# Fitting a minibinder to a DUF5071 domain

This site on a DUF5071 domain-containing protein from Bacteroidota poses a problem of mixed chemistry. Its helices and loops present leucine, proline and tryptophan side chains, which favor being covered, alongside lysines and acidic residues, which need either water or a polar partner. A binder has to bury the first kind without stranding the second.

Target sequence: MQPQLPKHKGDLEAIADLKNYSYEQVKPIVPELLTWLQDLNWPVAGPIALYLQSIAKHITDDIIAILRGQDEVWKYWLVLVFGTNATAPIDPKLLAEFKRIATQPTKAEIAEETQELALEVIKKTKT

Starting minibinder, 75 residues: MEDEIVTKEEVIELLKEARKENPAIFSRSSQKSFKEEVLYELDEIELTKKEVEFLIGIFKRLLKKGGLYYDPDDN

Backbone model:
């Protein structure tokens, strides 16, 4: 039994069992799973995001690497999935990166509205 | 209780509640596309209520950013 990557944007069958895998089982493919969050309009993206959220504490460094990268749309969706819609406490390293985006955004992060989203994360965690 | 698998009827009710909260975001065509996408996923993946609420949260932001319909025939 091993986790599979989607073969295309709608390949729900390939990932139907994804939630049954532990982090240790998916660890080699986490970077590829994260690439499917580049466009949340894709049918596989929601279920993959849901799974990755359940293991967020294990993949903080992978998330941060993307947040420091150049793909502005991908960054927006990662702040949404792992910040605004987080279902568990956010790792302090990850929260620090959300705070950086909220308080010291790049021009691109402002234009993509990623700063606005990061500010929502900060509001949720003030209390 | 929150770990129980939802039925398609329960998902439709969750979407109705989301629409009450955000009527300006849920246009008629956007509502149809998202509903069809979620029901399509339920044919392959069992989801709990909490998991469906997570997906609805994503959908709200996708609609706000002007998300497009996914066309499976587009590759």
């Amino acid at each position: 039994m091993q986790p599979q990557l989607p073969k295309h944007k709608g390949d729900l069958e390939a990932i139907a069992d994804l939630k049954n895998y532990s982090y240790e089982q998916v660890k080699p493919i986490v970077p590829e799973l994260l690439t499917w969050l580049q466009d949340l309009n894709w049918p596989v993206a929601g279920p993959i995001a849901l799974y990755l959220q359940s293991i967020a504490k294990h993949i903080t460094d992978d998330i941060i690497a993307i947040l420091r990268g150049q793909d502005e749309v991908w960054k927006y969706w990662l702040v949404l999935v792992f910040g605004t819609n987080a279902t568990a406490p956010i790792d302090p390293k990850l929260l620090a990166e959300f705070k950086r985006i909220a308080t010291q955004p790049t021009k691109a992060e402002i234009a993509e509205e990623t700063q606005e989203l990061a500010l929502e994360v900060i509001k949720k965690t003030k209390t | 209780m929150e770990d129980e698998i939802v039925t398609k009827e329960e998902v439709i009710e969750l979407l109705k509640e989301a629409r009450k909260e955000n009527p300006a975001i849920f246009s008629r065509s956007s509502q149809k596309s998202f509903k069809e996408e979620v029901l399509y996923e339920l044919d392959e993946i069992e989801l709990t209520k909490k998991e469906v609420e997570f997906l609805i949260g994503i959908f709200k932001r996708l609609l706000k950013k002007g998300g497009l319909y996914y066309d499976p025939d587009d590759n």

The binder meets the target with its second and third helices and nearby loops. Helix 2 lies over target G10, L12 and P47. Helix 3 covers target L40, L50, W77 and L80 and forms salt bridges to target K19, E112 and E120.

All structures here, and all verdicts on whether binding rises, falls or holds, are computed rather than measured. Each step makes substitutions in the best binder so far, called the current lead, and is compared with it.

## Step 1: E to W at position 51, I to Y at 58, N to Y at 75

If these substitutions are tested, the variant is predicted to come out far behind the starting design. Originally, binder E51 pairs with target K19 and rests on L50, binder I58 sits against target L40, and binder N75 grazes target K9. The variant cannot be placed reliably, so its contacts are unknown. Removing a salt bridge and crowding the interface with large rings are both plausible costs.

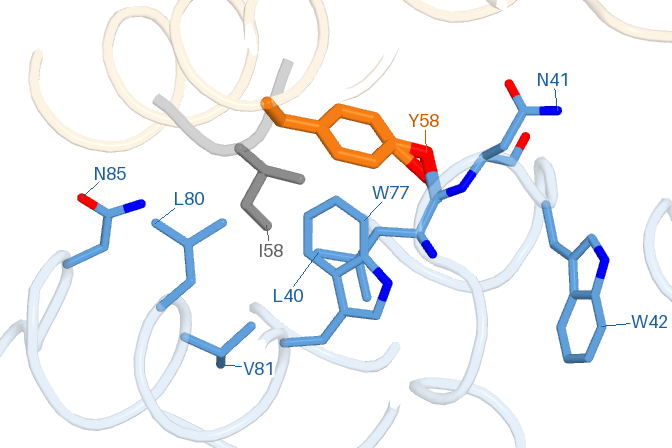
I to Y at position 58 near target L40, W77 and L80, with the old side chain gray, the new one orange and target residues blue. Only one of the repeated predictions is pictured each time, with dashes for its possible hydrogen bonds; a bond that most other predictions lack is treated as absent in the text.

## Step 2: E to A at position 41, I to F at 58, Y to H at 69

Predicted binding after these substitutions is reduced. Binder E41 starts out against target L12 and P47 and binder I58 against target L40, while binder Y69 only brushes target N41. Again no dependable pose emerges. Alanine may cover too little at 41, or phenylalanine may demand too much room at 58.

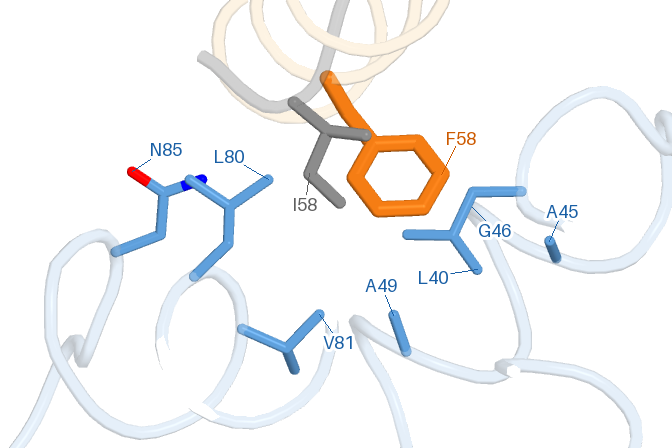
I to F at position 58, among target L40, A49, L80 and V81.

## Step 3: E to M at position 37, L to Q at 47, Y to S at 69

Computation places this variant far below the current lead, still the starting design. The original contacts are all glancing: binder E37 with target N41, W42 and P43, binder L47 with target K19 and L50, and binder Y69 with target N41. The variant's position on the target is uncertain, and such light contacts do not explain so large a drop.

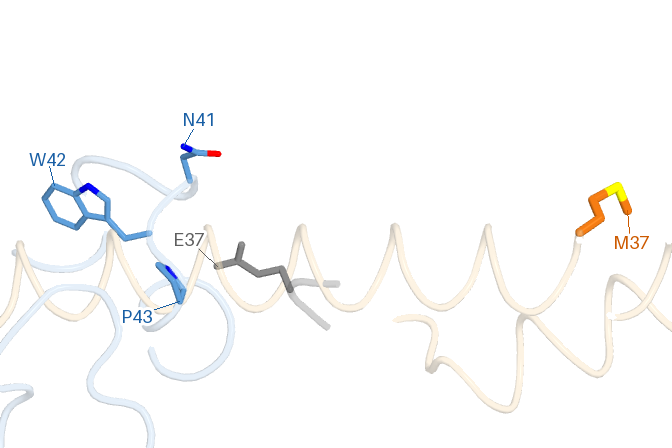
E to M at position 37 near target N41, W42 and P43, with the variant laid onto the earlier design's pose.

## Step 4: I to F at position 58, K to H at 64

If tested, this pair is expected to fall behind the current lead. Binder I58 touches target L40, whereas binder K64 has no lasting contact, and the variant yields no trustworthy complex. Every variant with an aromatic ring at 58 has lost ground, which suggests limited space beside target L40, although each also carries other substitutions.

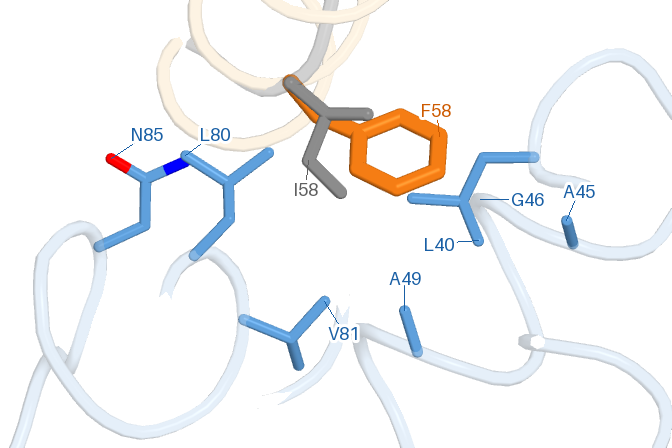
I to F at position 58, with target L40, G46, V81 and N85.

## Step 5: R to L at position 61, L to I at 62

Modelled binding is weaker after this pair. Binder R61 lies along target L80 and pairs with E120, and binder L62 nestles against target L40, N41 and W77. The new contacts cannot be established. Leucine at 61 cannot make a salt bridge, and isoleucine at 62 branches closer to the backbone, so either could be responsible. The starting design remains the lead.

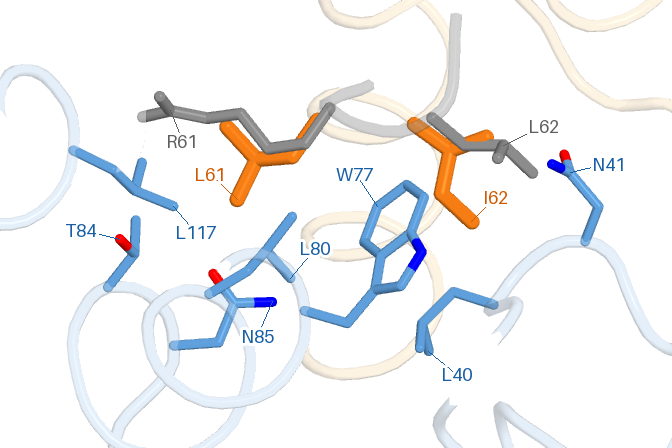
R to L at position 61 and L to I at 62, near target L40, N41, W77 and L80.

## Step 6: E to I at position 41

The prediction places this substitution above the current lead. Binder I41 covers target L12 and P47, as the glutamate did. Both partners are nonpolar, so the likely benefit is that hydrocarbon replaces a charged group that is costly to shield from water. Binder E44 also gains contact with target E13, and binder L55 with target L50. I41 is carried forward.

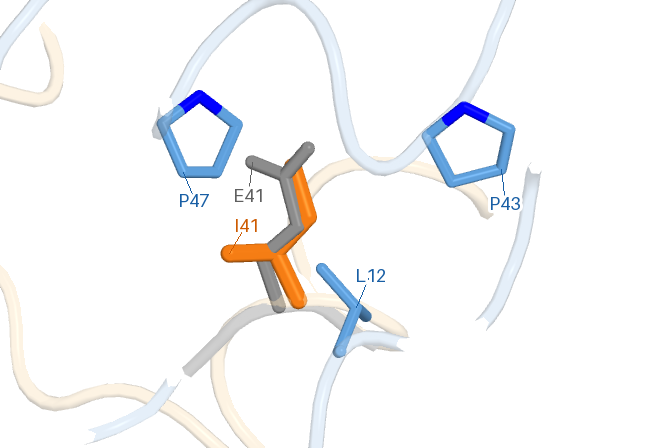
E to I at position 41, beside target L12, P43 and P47.

## Step 7: E to Y at position 44, I to V at 58, D to Y at 73

If tested, this combination is predicted to come out ahead of the current lead. Binder Y44 keeps the glutamate's partners, target L12 and E13, and binder V58 still meets target L40. Position 73 makes no stable contact before or after. Tyrosine at 44 plausibly covers the leucine better while removing a negative charge next to target E13, but its share cannot be separated out. All three substitutions are kept.

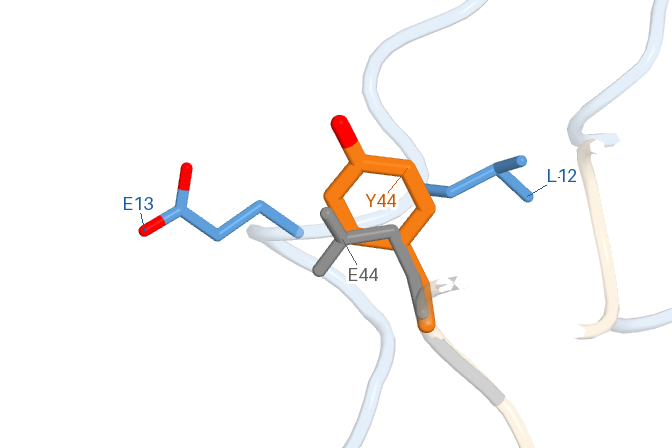
E to Y at position 44, beside target L12 and E13.

## Step 8: E to H at position 37, Y to F at 70

Computed binding improves with this pair. Binder H37 settles against target N41, which the glutamate only skimmed, while binder F70 touches target P43 more lightly than the tyrosine did. Nearby, the backbone of binder G67 hydrogen-bonds to target N41, and target G10 gains packing from binder Y40 and a backbone hydrogen bond with binder P72. The gain may reflect a closer fit along these target loops. Both substitutions join the lead.

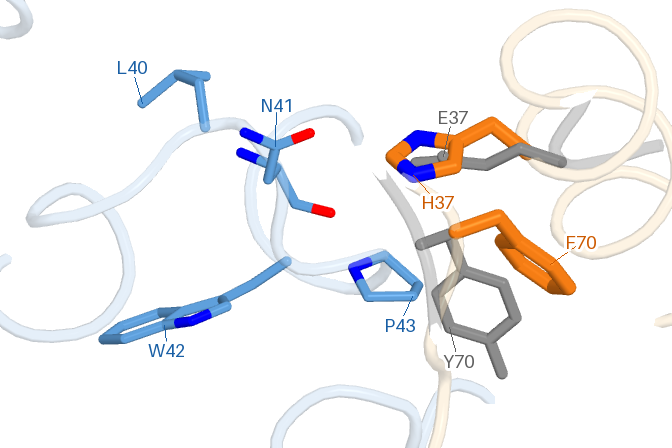
E to H at position 37 and Y to F at 70, near target N41, W42 and P43.

## Step 9: E to L at position 51

Modelling puts this substitution far below the current lead. Binder E51, in helix 3, rests on target L50, so leucine might seem a natural match. Instead L51 makes no steady contact and the binder shifts, separating binder H37, Y40 and I41 from their packing partners, target N41, G10 and P47 respectively. The glutamate may help position the helix through attraction to target K19, although that salt bridge is not evident in this lead.

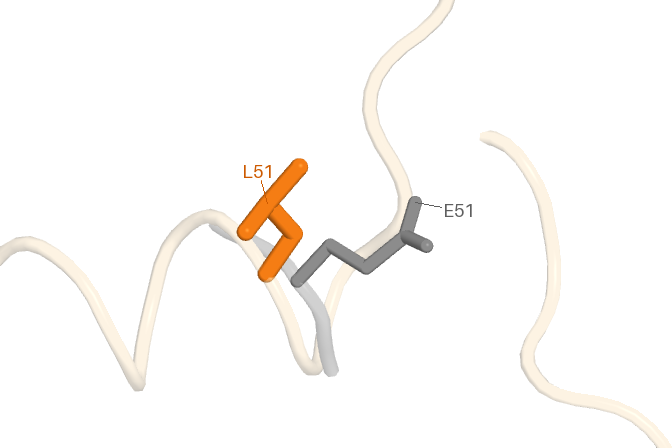
E to L at position 51, with the old binder laid onto the new pose and no target residue close enough to draw.

## Step 10: Y to L at position 40, L to R at 62

In a test, this pair would be expected to finish far behind the current lead. Binder Y40 hydrogen-bonds to the backbone of target G10 and covers G10, L12 and P43; leucine retains only L12. Binder R62 gains a salt bridge to target D39 and keeps N41 and W77, but gives up target L40. Binder H37 and G67 also lose their hold on target N41. The missing tyrosine is a plausible cause, though this step does not isolate it.

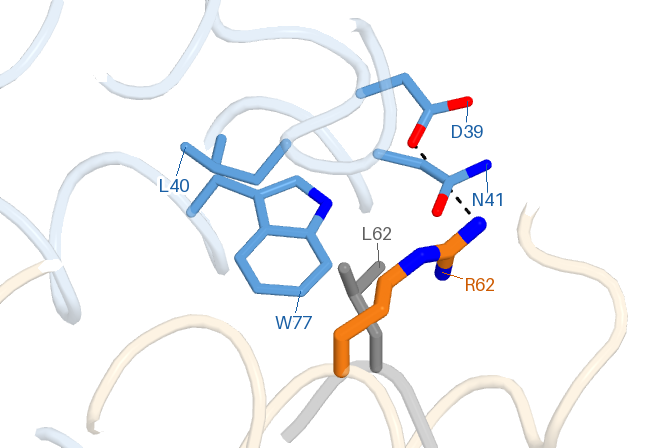
L to R at position 62, among target D39, L40, N41 and W77.

## Step 11: D to E at position 74

Predicted binding is about unchanged by this substitution. Binder D74, in the tail, lies against target K9 and forms a salt bridge with it, whereas the longer E74 hardly engages it. Binder Y73 also leaves target H8. These tail contacts seem to contribute little, as is common for exposed charge pairs. The lead keeps D74.

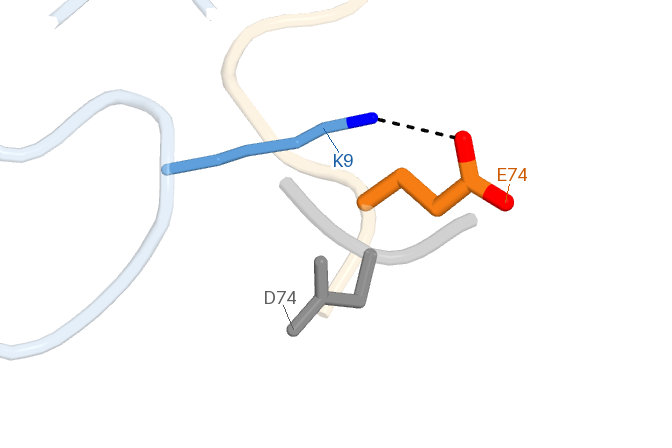
D to E at position 74, beside target K9.

## Step 12: Y to L at position 40, R to A at 61, P to I at 72

The calculation ranks this variant below the current lead. Leucine at 40 again holds only target L12. Binder A61 still touches target W77, but loses the arginine's packing on L80 and salt bridge to E120. Binder I72 trades a backbone hydrogen bond with target G10 for contact with P43. Binder E51 regains its salt bridge to target K19, apparently without offsetting the lost polar interactions.

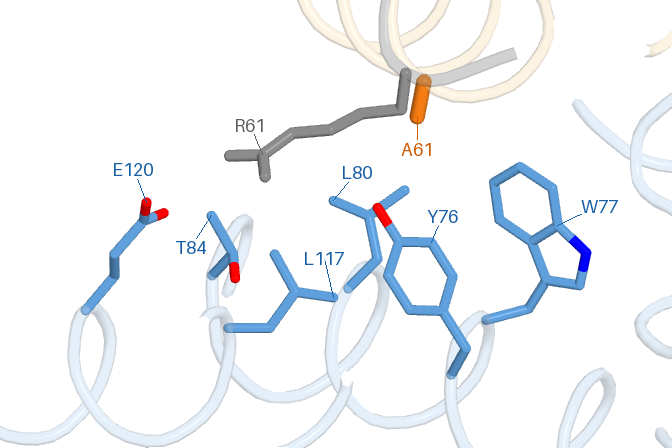
R to A at position 61, near target W77, L80 and E120.

## Step 13: E to D at position 36, P to I at 72

If tested, this pair is predicted to come out roughly level with the current lead. Neither acid at 36 engages the target. Binder I72 lies against target G10 and P43, replacing the proline's backbone hydrogen bond with G10. Since isoleucine seems tolerated here, the previous step's loss more likely comes from positions 40 and 61. Neither substitution is kept.

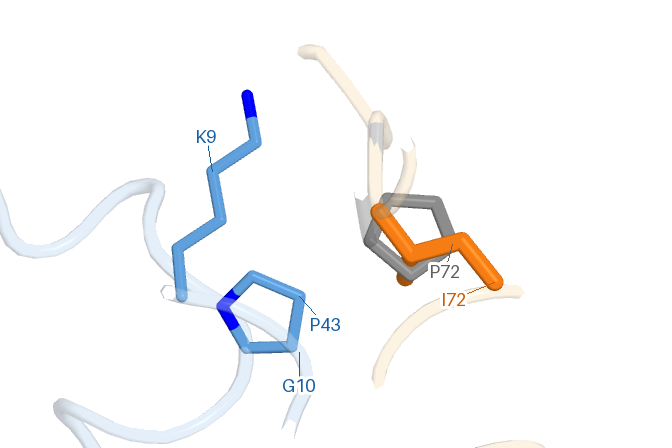
P to I at position 72, near target K9, G10 and P43.

## Step 14: E to N at position 51

Modelled binding is greatly reduced by this substitution. Binder N51 still touches target L50, but contacts along helix 2 rearrange. Binder Y44 gains a hydrogen bond to target E13 and contact with A16, while binder Y40 loses its grip on target G10 and binder H37 leaves target N41. With both a nonpolar and a neutral polar replacement faring badly, glutamate's charge, perhaps with its reach, appears to be what matters.

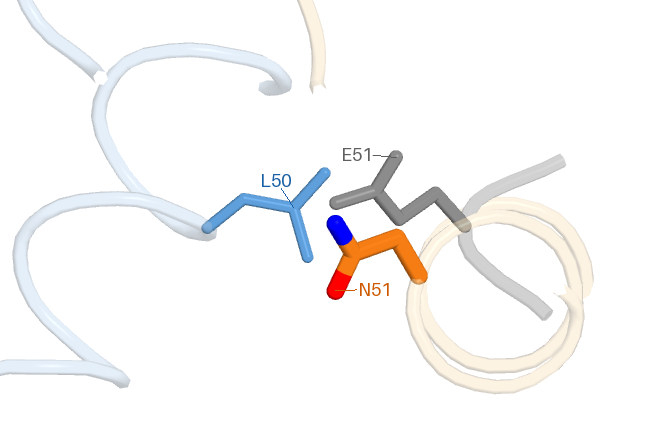
E to N at position 51, beside target L50.

## Step 15: G to E at position 57

Computation places this substitution about level with the current lead. Binder G57, in helix 3, has no regular partner, and glutamate merely brushes target N85. The salt bridge from binder E51 to target K19 returns, while binder H37 and G67 lose contacts with target N41. The position seems peripheral, and the lead retains glycine.

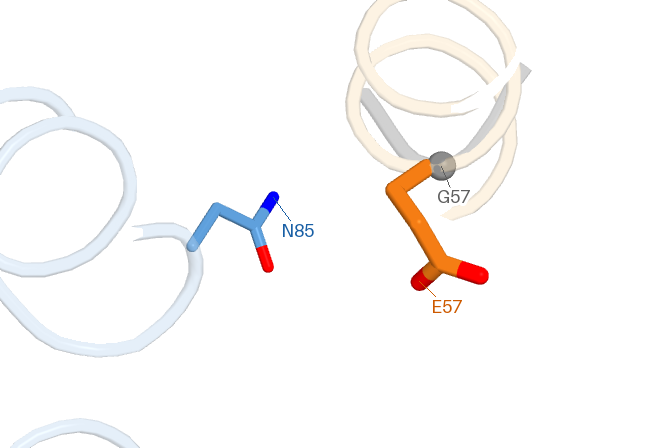
G to E at position 57, beside target N85.

## Step 16: I to M at position 45, L to R at 62

If tested, this pair is expected to come out ahead of the current lead. Binder M45, in the loop after helix 2, keeps target P47 but lets go of A16. Binder R62 preserves the leucine's contacts with target L40, N41 and W77 and adds a salt bridge to D39. Along helix 3, binder E51 pairs with target K19, binder L55 reaches target L50, and binder V58 reaches target L80.

Arginine plausibly suits this spot because its hydrocarbon stem packs while its tip finds an acid. Its presence here also points to the loss of binder Y40 as the main liability in step 10. Still, neither M45 nor R62 is tried alone, so they share the credit, and both are carried forward.

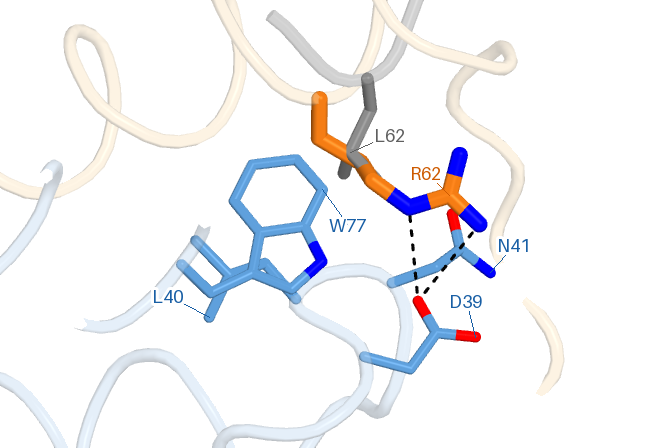
L to R at position 62, with target D39, L40, N41 and W77.

## Step 17: F to L at position 26, Y to L at 40, R to A at 61

Predicted binding falls sharply after these substitutions. Leucine at 40 gives up the hydrogen bond to target G10 and the contact with P43. Alanine at 61 touches target W77 in place of L80 and E120. This repeats the losses of step 12 and probably explains much of the drop. Position 26 stays off the interface, though it could affect the binder's own fold.

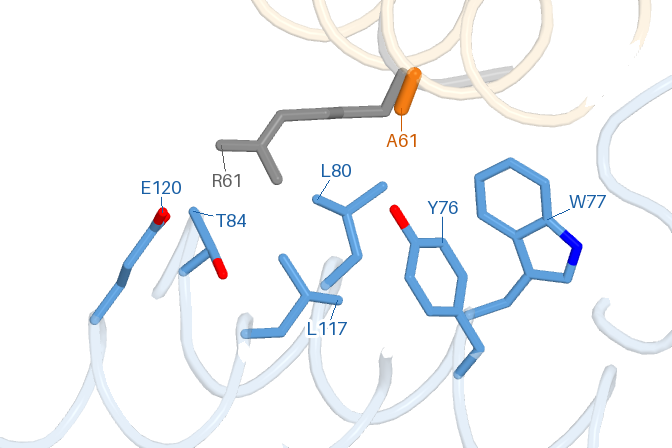
R to A at position 61, with target W77, L80, L117 and E120.

## Step 18: R to K at position 19, N to Q at 75

The prediction sets this pair far below the current lead. Binder position 19, in helix 1, makes no sustained target contact with either side chain. Binder Q75 gains a backbone hydrogen bond to target K9, which the asparagine only grazed. Elsewhere, binder H37, M45 and F54 gain packing, while binder V58, R62 and K65 lose it against target L80, L40 and E112 respectively. The contacts offer no clear explanation for so large a loss.

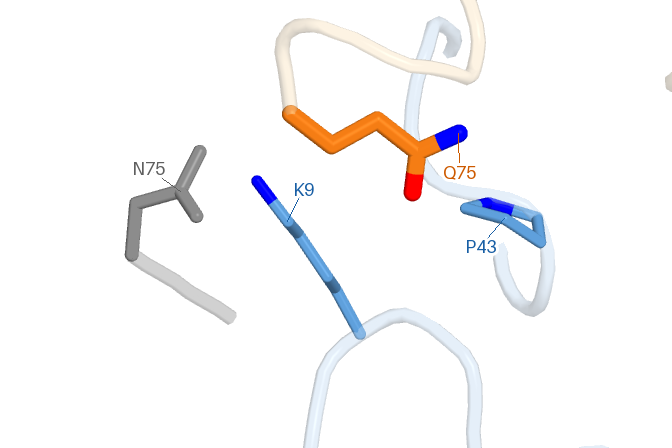
N to Q at position 75 near target K9 and P43, with the old binder laid onto the new pose.

## Step 19: I to V at position 41

If tested, this substitution is predicted to trail the current lead by a wide margin. Binder V41 still meets target L12 and P47. However, binder H37, V58 and R62 lose packing against target N41, L80 and L40 respectively, even as binder F54 gains target V81. Valine is only one carbon smaller, so isoleucine's extra reach may help seat the whole binder. The lead keeps I41.

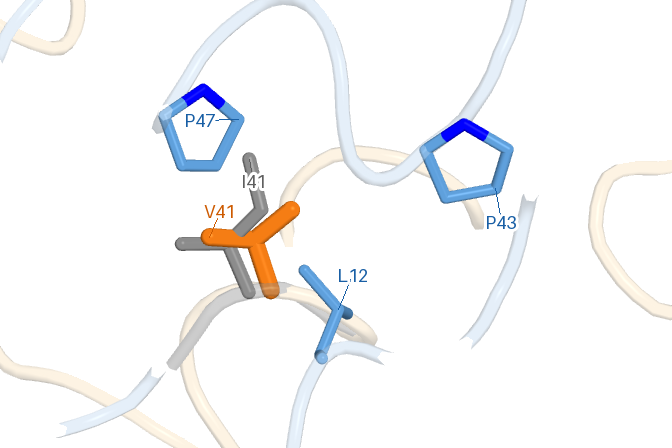
I to V at position 41, beside target L12, P43 and P47.

## The final design

The best design is the lead from step 16, predicted to bind far better than the start. It carries E to H at position 37, E to I at 41, E to Y at 44, I to M at 45, I to V at 58, L to R at 62, Y to F at 70 and D to Y at 73. Its interface is modelled with confidence.

Final sequence: MEDEIVTKEEVIELLKEARKENPAIFSRSSQKSFKEHVLYILDYMELTKKEVEFLIGVFKRRLKKGGLYFDPYDN

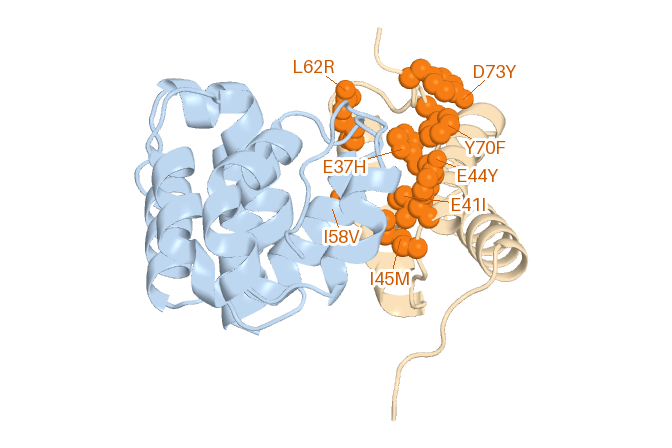
The whole final complex, with the target pale blue, the binder pale orange and side chains that differ from the start as orange spheres.

## What this target wants from a binder

On binder helix 2, the predictions favor substantial, uncharged side chains around target L12 and P47. The clearest case is isoleucine at 41, which outranks both glutamate and valine in single substitutions. Tyrosine at 40 combines packing with a hydrogen bond to the backbone of target G10. Binder H37, Y44 and M45 extend this surface, though each arrives with other substitutions.

On helix 3, they favor a nonpolar center flanked by matched charges. Binder F54, L55 and V58 cover the patch around target L40, L50 and L80. Binder E51 pairs with target K19, while binder R61, R62 and K65 lay their stems on the target and pair with its E120, D39 and E112 respectively. Binder F54, L55 and K65 are never varied, so their roles rest on modelled contacts alone.

The predictions argue against neutralizing position 51 or shortening 41. On the weaker evidence of combined substitutions, they also disfavor aromatic rings at 58 and the removal of binder Y40 or R61. Positions 36, 57, 72 and 74 tolerate the changes tried, but a conservative or peripheral substitution is not automatically safe, as the pair at 19 and 75 shows.